The target was a ParB/Sulfiredoxin domain-containing protein from Erysipelotrichales, possibly just one domain of it. The site centred on an exposed loop, flanked by helices and strands, and the binder was an antibody Fv. All structures and binding effects here were predicted by computation, and none was measured.

Target sequence: MRIIKVDISQINYQYRDYDQNLYDSVMRIGFSFPIQLIIKDNKYLCLDGHKRLSVLQDILEKNPQYKRGSQVYVLIKNNDNIRSNDCWRGRNSH

Starting design: VH: DVQLQESGPGLVKPSQSLSLTCSVTGYFNKSFYNWNWIRQFPGNKLEWMGYIKVNDVSLYNPSLKNRVSITRDTSKNQFFLKLNSVTAEDTARYYCTRQGRGFDYWGQGTLVTVSA VL: DIVMTQSQKFMSTSVGDRVSITCKASQNLGNDIAWYQQKPGQSPKLLIYSASKRHTGVPDRFTGSGSGTDFTLTINNMKSEDLADYFCQQNEDFYFTFGAGTKLELK

Predicted complex (target, then binder):
Amino acid sequence: MRIIKVDISQINYQYRDYDQNLYDSVMRIGFSFPIQLIIKDNKYLCLDGHKRLSVLQDILEKNPQYKRGSQVYVLIKNNDNIRSNDCWRGRNSH
Amino acid sequence: DVQLQESGPGLVKPSQSLSLTCSVTGYFNKSFYNWNWIRQFPGNKLEWMGYIKVNDVSLYNPSLKNRVSITRDTSKNQFFLKLNSVTAEDTARYYCTRQGRGFDYWGQGTLVTVSA
Amino acid sequence: DIVMTQSQKFMSTSVGDRVSITCKASQNLGNDIAWYQQKPGQSPKLLIYSASKRHTGVPDRFTGSGSGTDFTLTINNMKSEDLADYFCQQNEDFYFTFGAGTKLELK
């Protein structure tokens, strides 16, 4: 599993409707977990995190000077065919 | 306020490439919008062809990816469609669009006829 | 590809009627559907996104409903200016697809 920082503009995602609680949470504390991506034909495709990216898009459209910026942590899932998908639950918060 | 206008040749011969320009007035240089090409065939069927972001990130309809490329020139507020190896089945009205929460701004479209 | 089916190609209606246009998806979309209006000689115009959210400037007589695979665009109190083609479009997948359209006509 590999975590890197990627600008939201480099990520292919689908805009998803979201509730105000998610908007408020992202505005206040950012993303709690990395966005999950695959790499296909040299492009980043979002697997998990469409709503959080949609929130960030709307925040940045209203306020380009948003202090957390436009870069997000991502987890790249390409070629990850082993049991690595549950390693995040123990790493966070500590 | 955003306006889009398609331009390019209305007649293309089979086996050649179709090239179109979309000129954008208003706010083009926001990195979050997808700038798309969508075509409408005789009989009204709509087909999404692909998009580009101003930072050169693109995605194409898989049925067309071998023939389609989309590029942009941010200094001129333009993006471009190239479709290679055209046939009569590529005869359509070609629209450029911006995608926000949906395809919220459309050009008027330009008719391209593929004929010998 | 996700197939979007608008089973009625034509619908006859009258001014003042309540009109419902349906769209069926080949797989679950949640609410990731949009609706477009296209008047003769014009480009498509966004009406509804996220199944039920009206785009800015769209009159409130247009409502969207449904989730999953079955979606409806409803026009309450139909007006002559609403005579148009209507298309549904899914954005659940990265590769967008449209329904074939429904044309509203006067009786």

HC and LC mark heavy- and light-chain residues, numbered sequentially along each chain, and unmarked residues belong to the target. The loop ran from Ile11 to Asp17. At the start, HC Phe32 rested on Ile8, Gln57 and Leu60, HC Arg101 reached Tyr15 and Asp58, and LC Phe94 lay against the loop and nearby Leu45, Cys46 and His50.

## Mutant 1

After HC S58R with LC N31D and D32P, predicted affinity was about the same, and the starting design stayed. In CDR-H2, HC Arg58 kept only the backbone hydrogen bond to Lys43. In CDR-L1, LC Asp31 lost a faint contact with Asp17, and LC Pro32 still lay against Arg16 but could not form the old salt bridge. That charge pair therefore seemed dispensable.

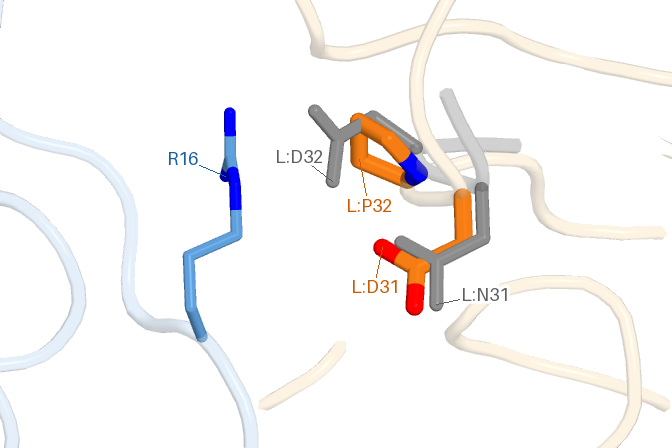
LC D32P and N31D near Arg16, with the old binder laid onto the new pose, old side chains gray, new ones orange and target residues blue. Only one of the repeated predictions is pictured each time, with dashes for its possible hydrogen bonds; some don't hold up in repeat predictions, and the text doesn't count them.

## Mutant 2

With HC G100K, predicted binding improved greatly, and the change was kept. This CDR-H3 glycine had only grazed Tyr15. Lysine packed against the ring and formed salt bridges with Asp58 and Glu61, while HC Arg101 switched from Asp58 to Asp17. A long, positive side chain apparently suited this aromatic and acidic patch, outweighing the lost hydrogen bond from HC Tyr33 to Glu61.

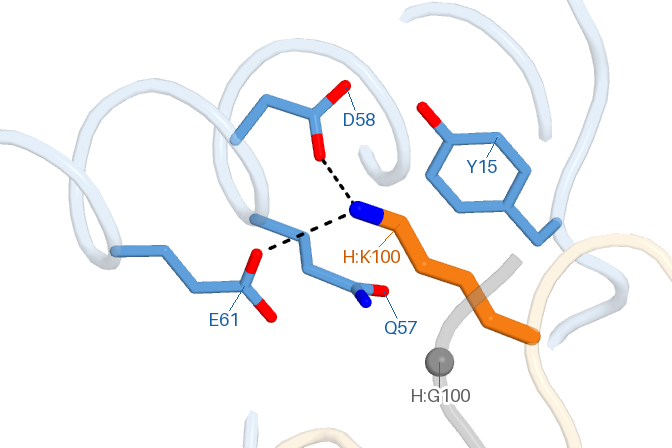
HC G100K with Tyr15, Gln57, Asp58 and Glu61.

## Mutant 3

Predicted affinity after HC S31N and F32L with LC E92Y stood above that of the best design so far, and all three were carried forward. In CDR-H1, HC position 31 remained out of contact, while HC Leu32 kept Ile8 and Gln57 and exchanged Leu60 for Ser9. In CDR-L3, a glutamate that skimmed Arg16 became a tyrosine lying against Arg89. HC Tyr33 also regained Glu61. No single change could be credited.

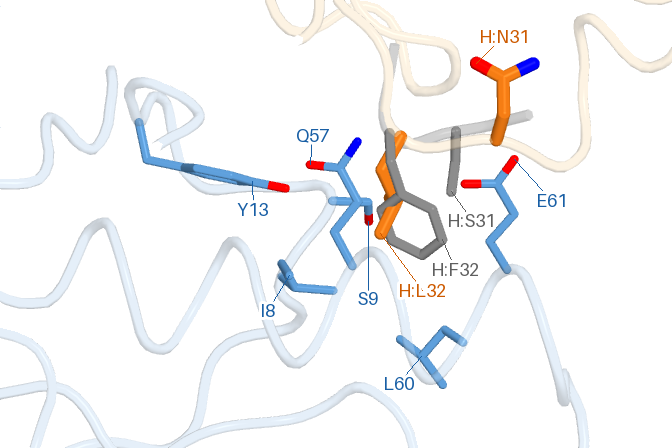
HC F32L and S31N with Ile8, Ser9, Gln57, Leu60 and Glu61.

## Mutant 4

Between the best design so far and the mutant carrying HC Y33S with LC Y92G and F94R, the former was by far the better predicted binder. HC Ser33 bonded to Gln57 instead of Glu61, and LC Gly92 made only glancing contacts. LC Arg94 left the phenylalanine's seat on Asn12, Tyr13, Gln14 and Leu45 for Trp88, and the pose shifted. Putting a charge on that partly hydrophobic surface was a plausible cause, though three aromatic rings had gone at once.

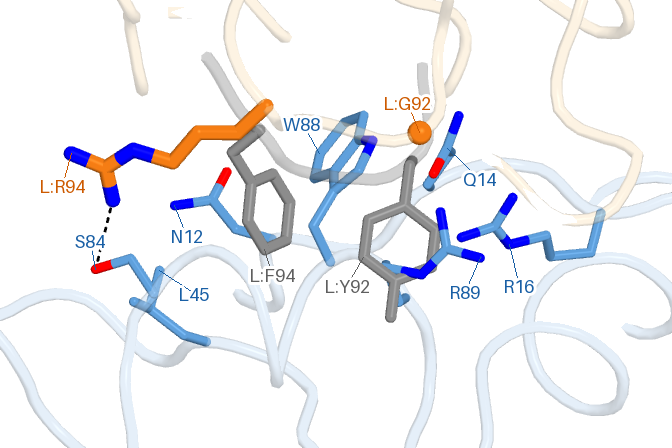
LC F94R and Y92G with Asn12, Gln14, Leu45, Trp88 and Arg89.

## Mutant 5

After HC S58F, K100L and R101I, predicted affinity was much lower. HC Phe58 leaned on Lys43 without the serine's hydrogen bonds. Both new CDR-H3 residues still touched Tyr15, but the salt bridges to Asp17, Asp58 and Glu61 vanished and the binder moved. Hydrophobic contact alone seemed a poor match for this acidic surface.

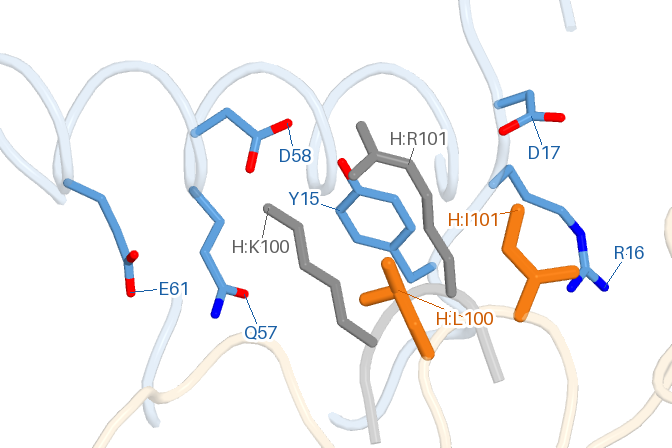
HC R101I and K100L with Tyr15, Arg16, Asp17, Asp58 and Glu61.

## Mutant 6

With HC L32T, Y51Q and K100R, predicted binding suffered. HC Thr32 lost Ser9, and HC Gln51 in CDR-H2 failed to reproduce the tyrosine's hydrogen bond to Asn12. HC Arg100 held Tyr15 and Asp58 but not Glu61. Since the positive charge survived, the losses around Ser9 and Asn12 may have contributed.

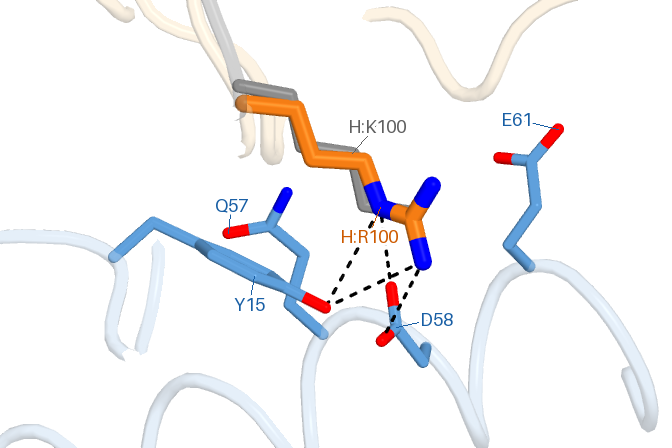
HC K100R with Tyr15, Asp58 and Glu61.

## Mutant 7

Predicted affinity after HC K100Y with LC D32E and Y49A stood roughly level with the best design so far, which remained in place. HC Tyr100 replaced the salt bridges with packing and hydrogen bonds to Tyr15 and Asp58. LC Glu32 preserved the pairing with Arg16, and the framework change to LC Ala49 removed only a marginal contact with Asp17. Long reach with a polar tip, even uncharged, appeared workable at HC position 100.

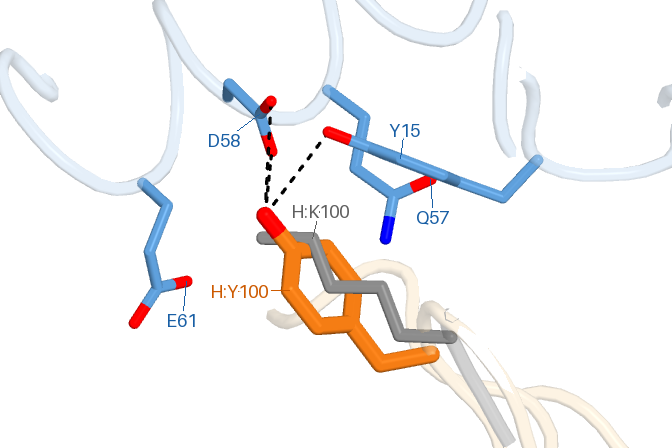
HC K100Y with Tyr15, Asp58 and Glu61.

## Mutant 8

Of the best design so far and the mutant with HC V57N plus LC D32Q and F96L, the mutant was the better predicted binder, and its changes were kept. In CDR-H2, valine had only rested on Gln10. Asparagine kept that contact and added hydrogen bonds to Asn12 and the Ser9 backbone, although HC Asn55 let go of Ser9. LC Gln32 traded the Arg16 salt bridge for a hydrogen bond, and LC Leu96 drew back from Gln14. HC Leu32 gained Leu60, and LC Phe94 recovered Cys46 and His50. The asparagine's polar fit was a plausible, but unisolated, source of the gain.

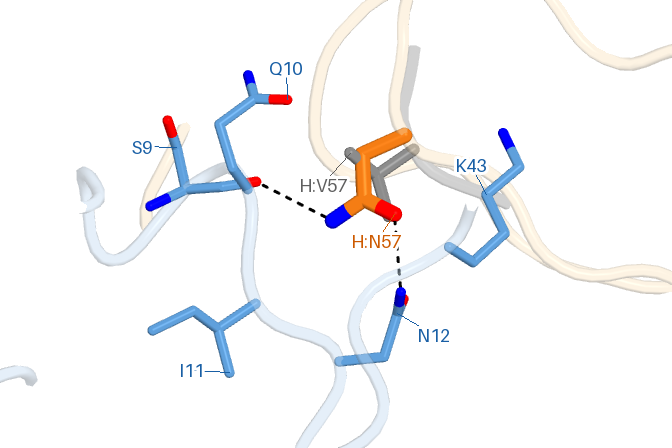
HC V57N with Ser9, Gln10 and Asn12.

## Mutant 9

After HC V54K, predicted affinity was essentially unchanged, so valine stayed. Both side chains packed on Ser9 from CDR-H2, and the new charge found no partner. HC Lys100 lost its bridge to Glu61 at no evident net cost.

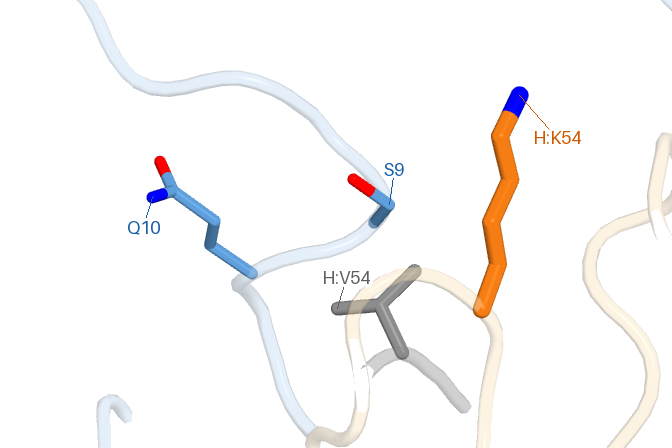
HC V54K with Ser9 and Gln10.

## Mutant 10

With HC Q99K, predicted binding was little affected, and the change was not retained. The CDR-H3 glutamine had made no lasting contact, whereas lysine hydrogen-bonded to Gln14. LC Ser50 meanwhile lost its bond to Asp17, perhaps cancelling any benefit.

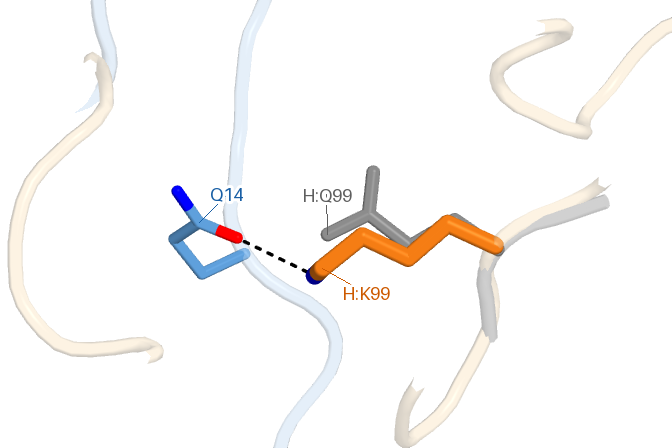
HC Q99K with Gln14.

## Mutant 11

Predicted affinity after HC N57Y and L59I with LC K53R stood below that of the best design so far. HC Tyr57 still covered Gln10 but gave up the bonds to Ser9 and Asn12. HC Ile59 pressed more closely on Asn12, and LC Arg53 in CDR-L2 kept the Asp17 salt bridge while losing its packing there. The result was consistent with a preference for a small amide at HC position 57.

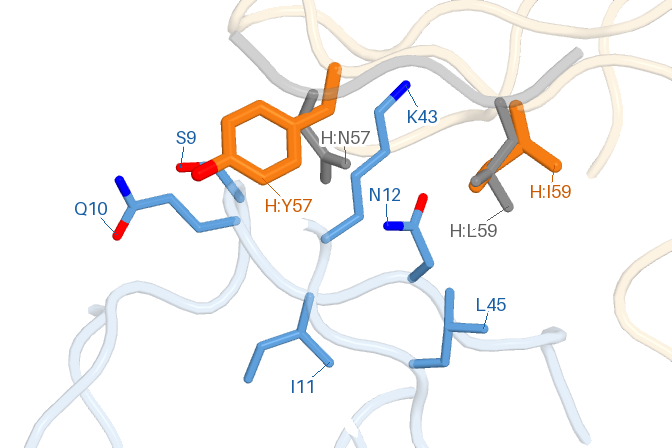
HC N57Y and L59I with Ser9, Gln10, Asn12 and Leu45.

## Mutant 12

Between the best design so far and the HC N31S, L32W and K100G mutant, the former was the better predicted binder. HC Ser31 gained a hydrogen bond to Glu61. Where the leucine now lay on Gln57, Leu60 and Glu61, tryptophan spread across Ile8, Ser9, Gln57, Leu60 and Ser70, and the pose shifted. HC Gly100 lost the salt bridges and most contact with Tyr15. Given mutant 2, removing the lysine probably cost more than the broader packing returned.

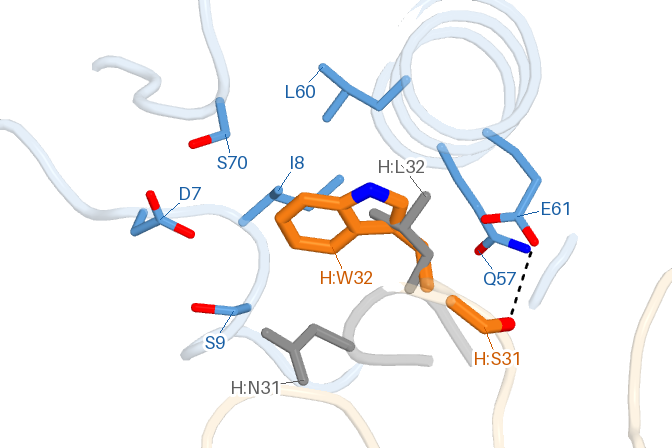
HC L32W and N31S with Ile8, Ser9, Gln57, Leu60, Glu61 and Ser70.

## Mutant 13

After HC L32N, N34V and D56H, predicted affinity was far lower. HC Asn32 lost Leu60 and the backbone hydrogen bond to Gln57, and HC Val34 lost a slight contact with Tyr13. In CDR-H2, HC His56 dropped the aspartate's bond to Gln10, which HC Asn57 also stopped covering. Weakening both neighbouring patches may have mattered, but the contacts did not fully explain so large a fall.

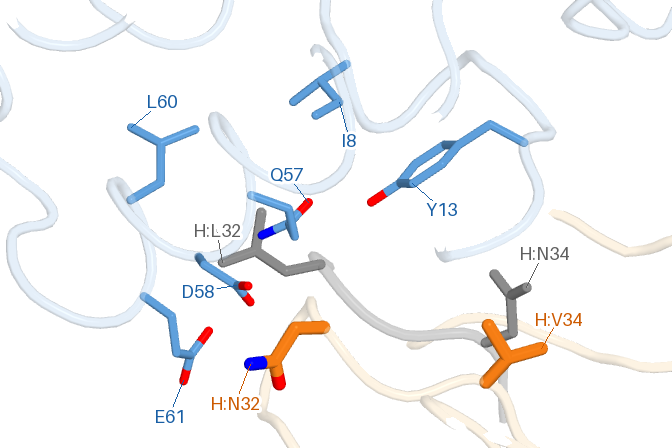
HC L32N and N34V with Tyr13, Gln57, Leu60 and Glu61.

## Mutant 14

With HC R101T, predicted binding was about the same, and arginine stayed. Threonine still packed on Tyr15 but lost the hydrogen bond to it and the salt bridge to Asp17. Those interactions appeared to add little, which pointed away from the loss of this charge as the sole cause of the fall in mutant 5.

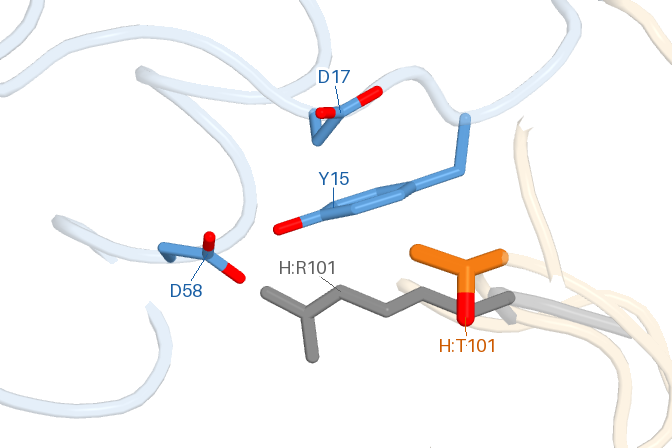
HC R101T with Tyr15, Asp17 and Asp58.

## Mutant 15

Predicted affinity after HC N29L, Y51K and L59F stood below that of the best design so far. HC position 29 touched nothing steadily in either form. HC Phe59 gained packing on Lys43 and Leu45, but HC Lys51 lost the bond to Asn12, and HC Asn57 slipped off Ser9 and Gln10. As in mutant 6, replacing HC Tyr51 coincided with a decline, suggesting that it helped seat CDR-H2.

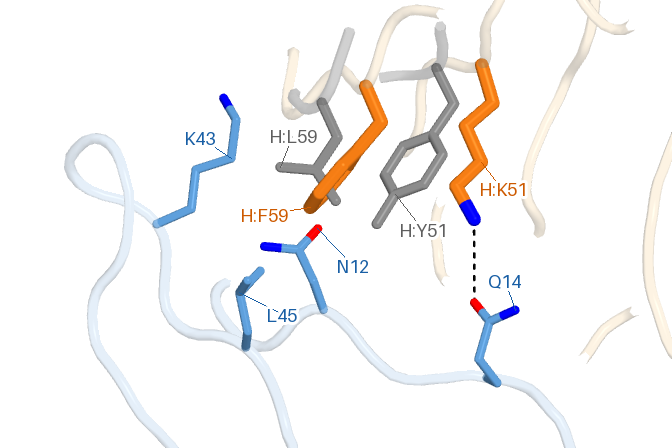
HC L59F and Y51K with Asn12, Gln14, Lys43 and Leu45.

## The final design

Mutant 8 was the best overall, carrying HC S31N, F32L, V57N and G100K with LC D32Q, E92Y and F96L. It was predicted to bind far better than the start, and its interface was modelled with confidence.

Final design: VH: DVQLQESGPGLVKPSQSLSLTCSVTGYFNKNLYNWNWIRQFPGNKLEWMGYIKVNDNSLYNPSLKNRVSITRDTSKNQFFLKLNSVTAEDTARYYCTRQKRGFDYWGQGTLVTVSA VL: DIVMTQSQKFMSTSVGDRVSITCKASQNLGNQIAWYQQKPGQSPKLLIYSASKRHTGVPDRFTGSGSGTDFTLTINNMKSEDLADYFCQQNYDFYLTFGAGTKLELK

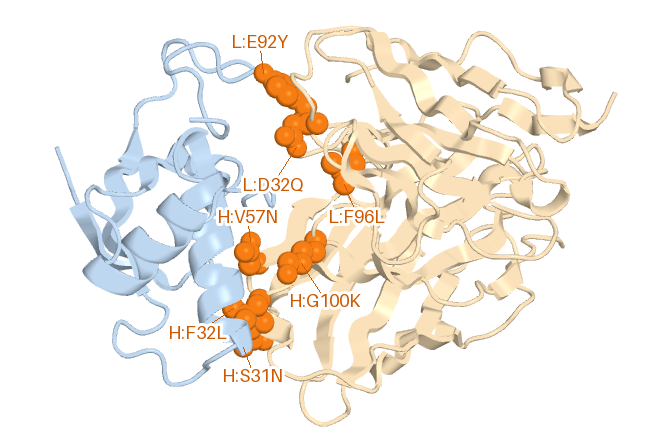
The whole final complex, with the target pale blue, the binder pale orange and side chains that differ from the start as orange spheres.

The predictions most clearly favored a long side chain with a charged or polar tip at HC position 100, packing on Tyr15 and reaching Asp58. Lysine there gave the only gain isolated to one change. Evidence from combined changes favored hydrogen bonding to the Ser9 to Asn12 stretch through HC Tyr51, Asp56 and Asn57. It also favored a moderately sized hydrophobic residue at HC position 32 beside Gln57 and Leu60, HC Tyr33 toward Glu61, and an aromatic ring at LC position 94 over the loop and Leu45.

Salt bridges from LC position 32 to Arg16 and from HC position 101 to Asp17 appeared optional, and lysines at HC positions 54 and 99 brought no clear benefit. The predictions disfavored glycine at HC position 100, purely hydrophobic residues at both HC positions 100 and 101, a charge in place of LC Phe94, and changes that broke the CDR-H2 hydrogen bonds to Gln10 and Asn12.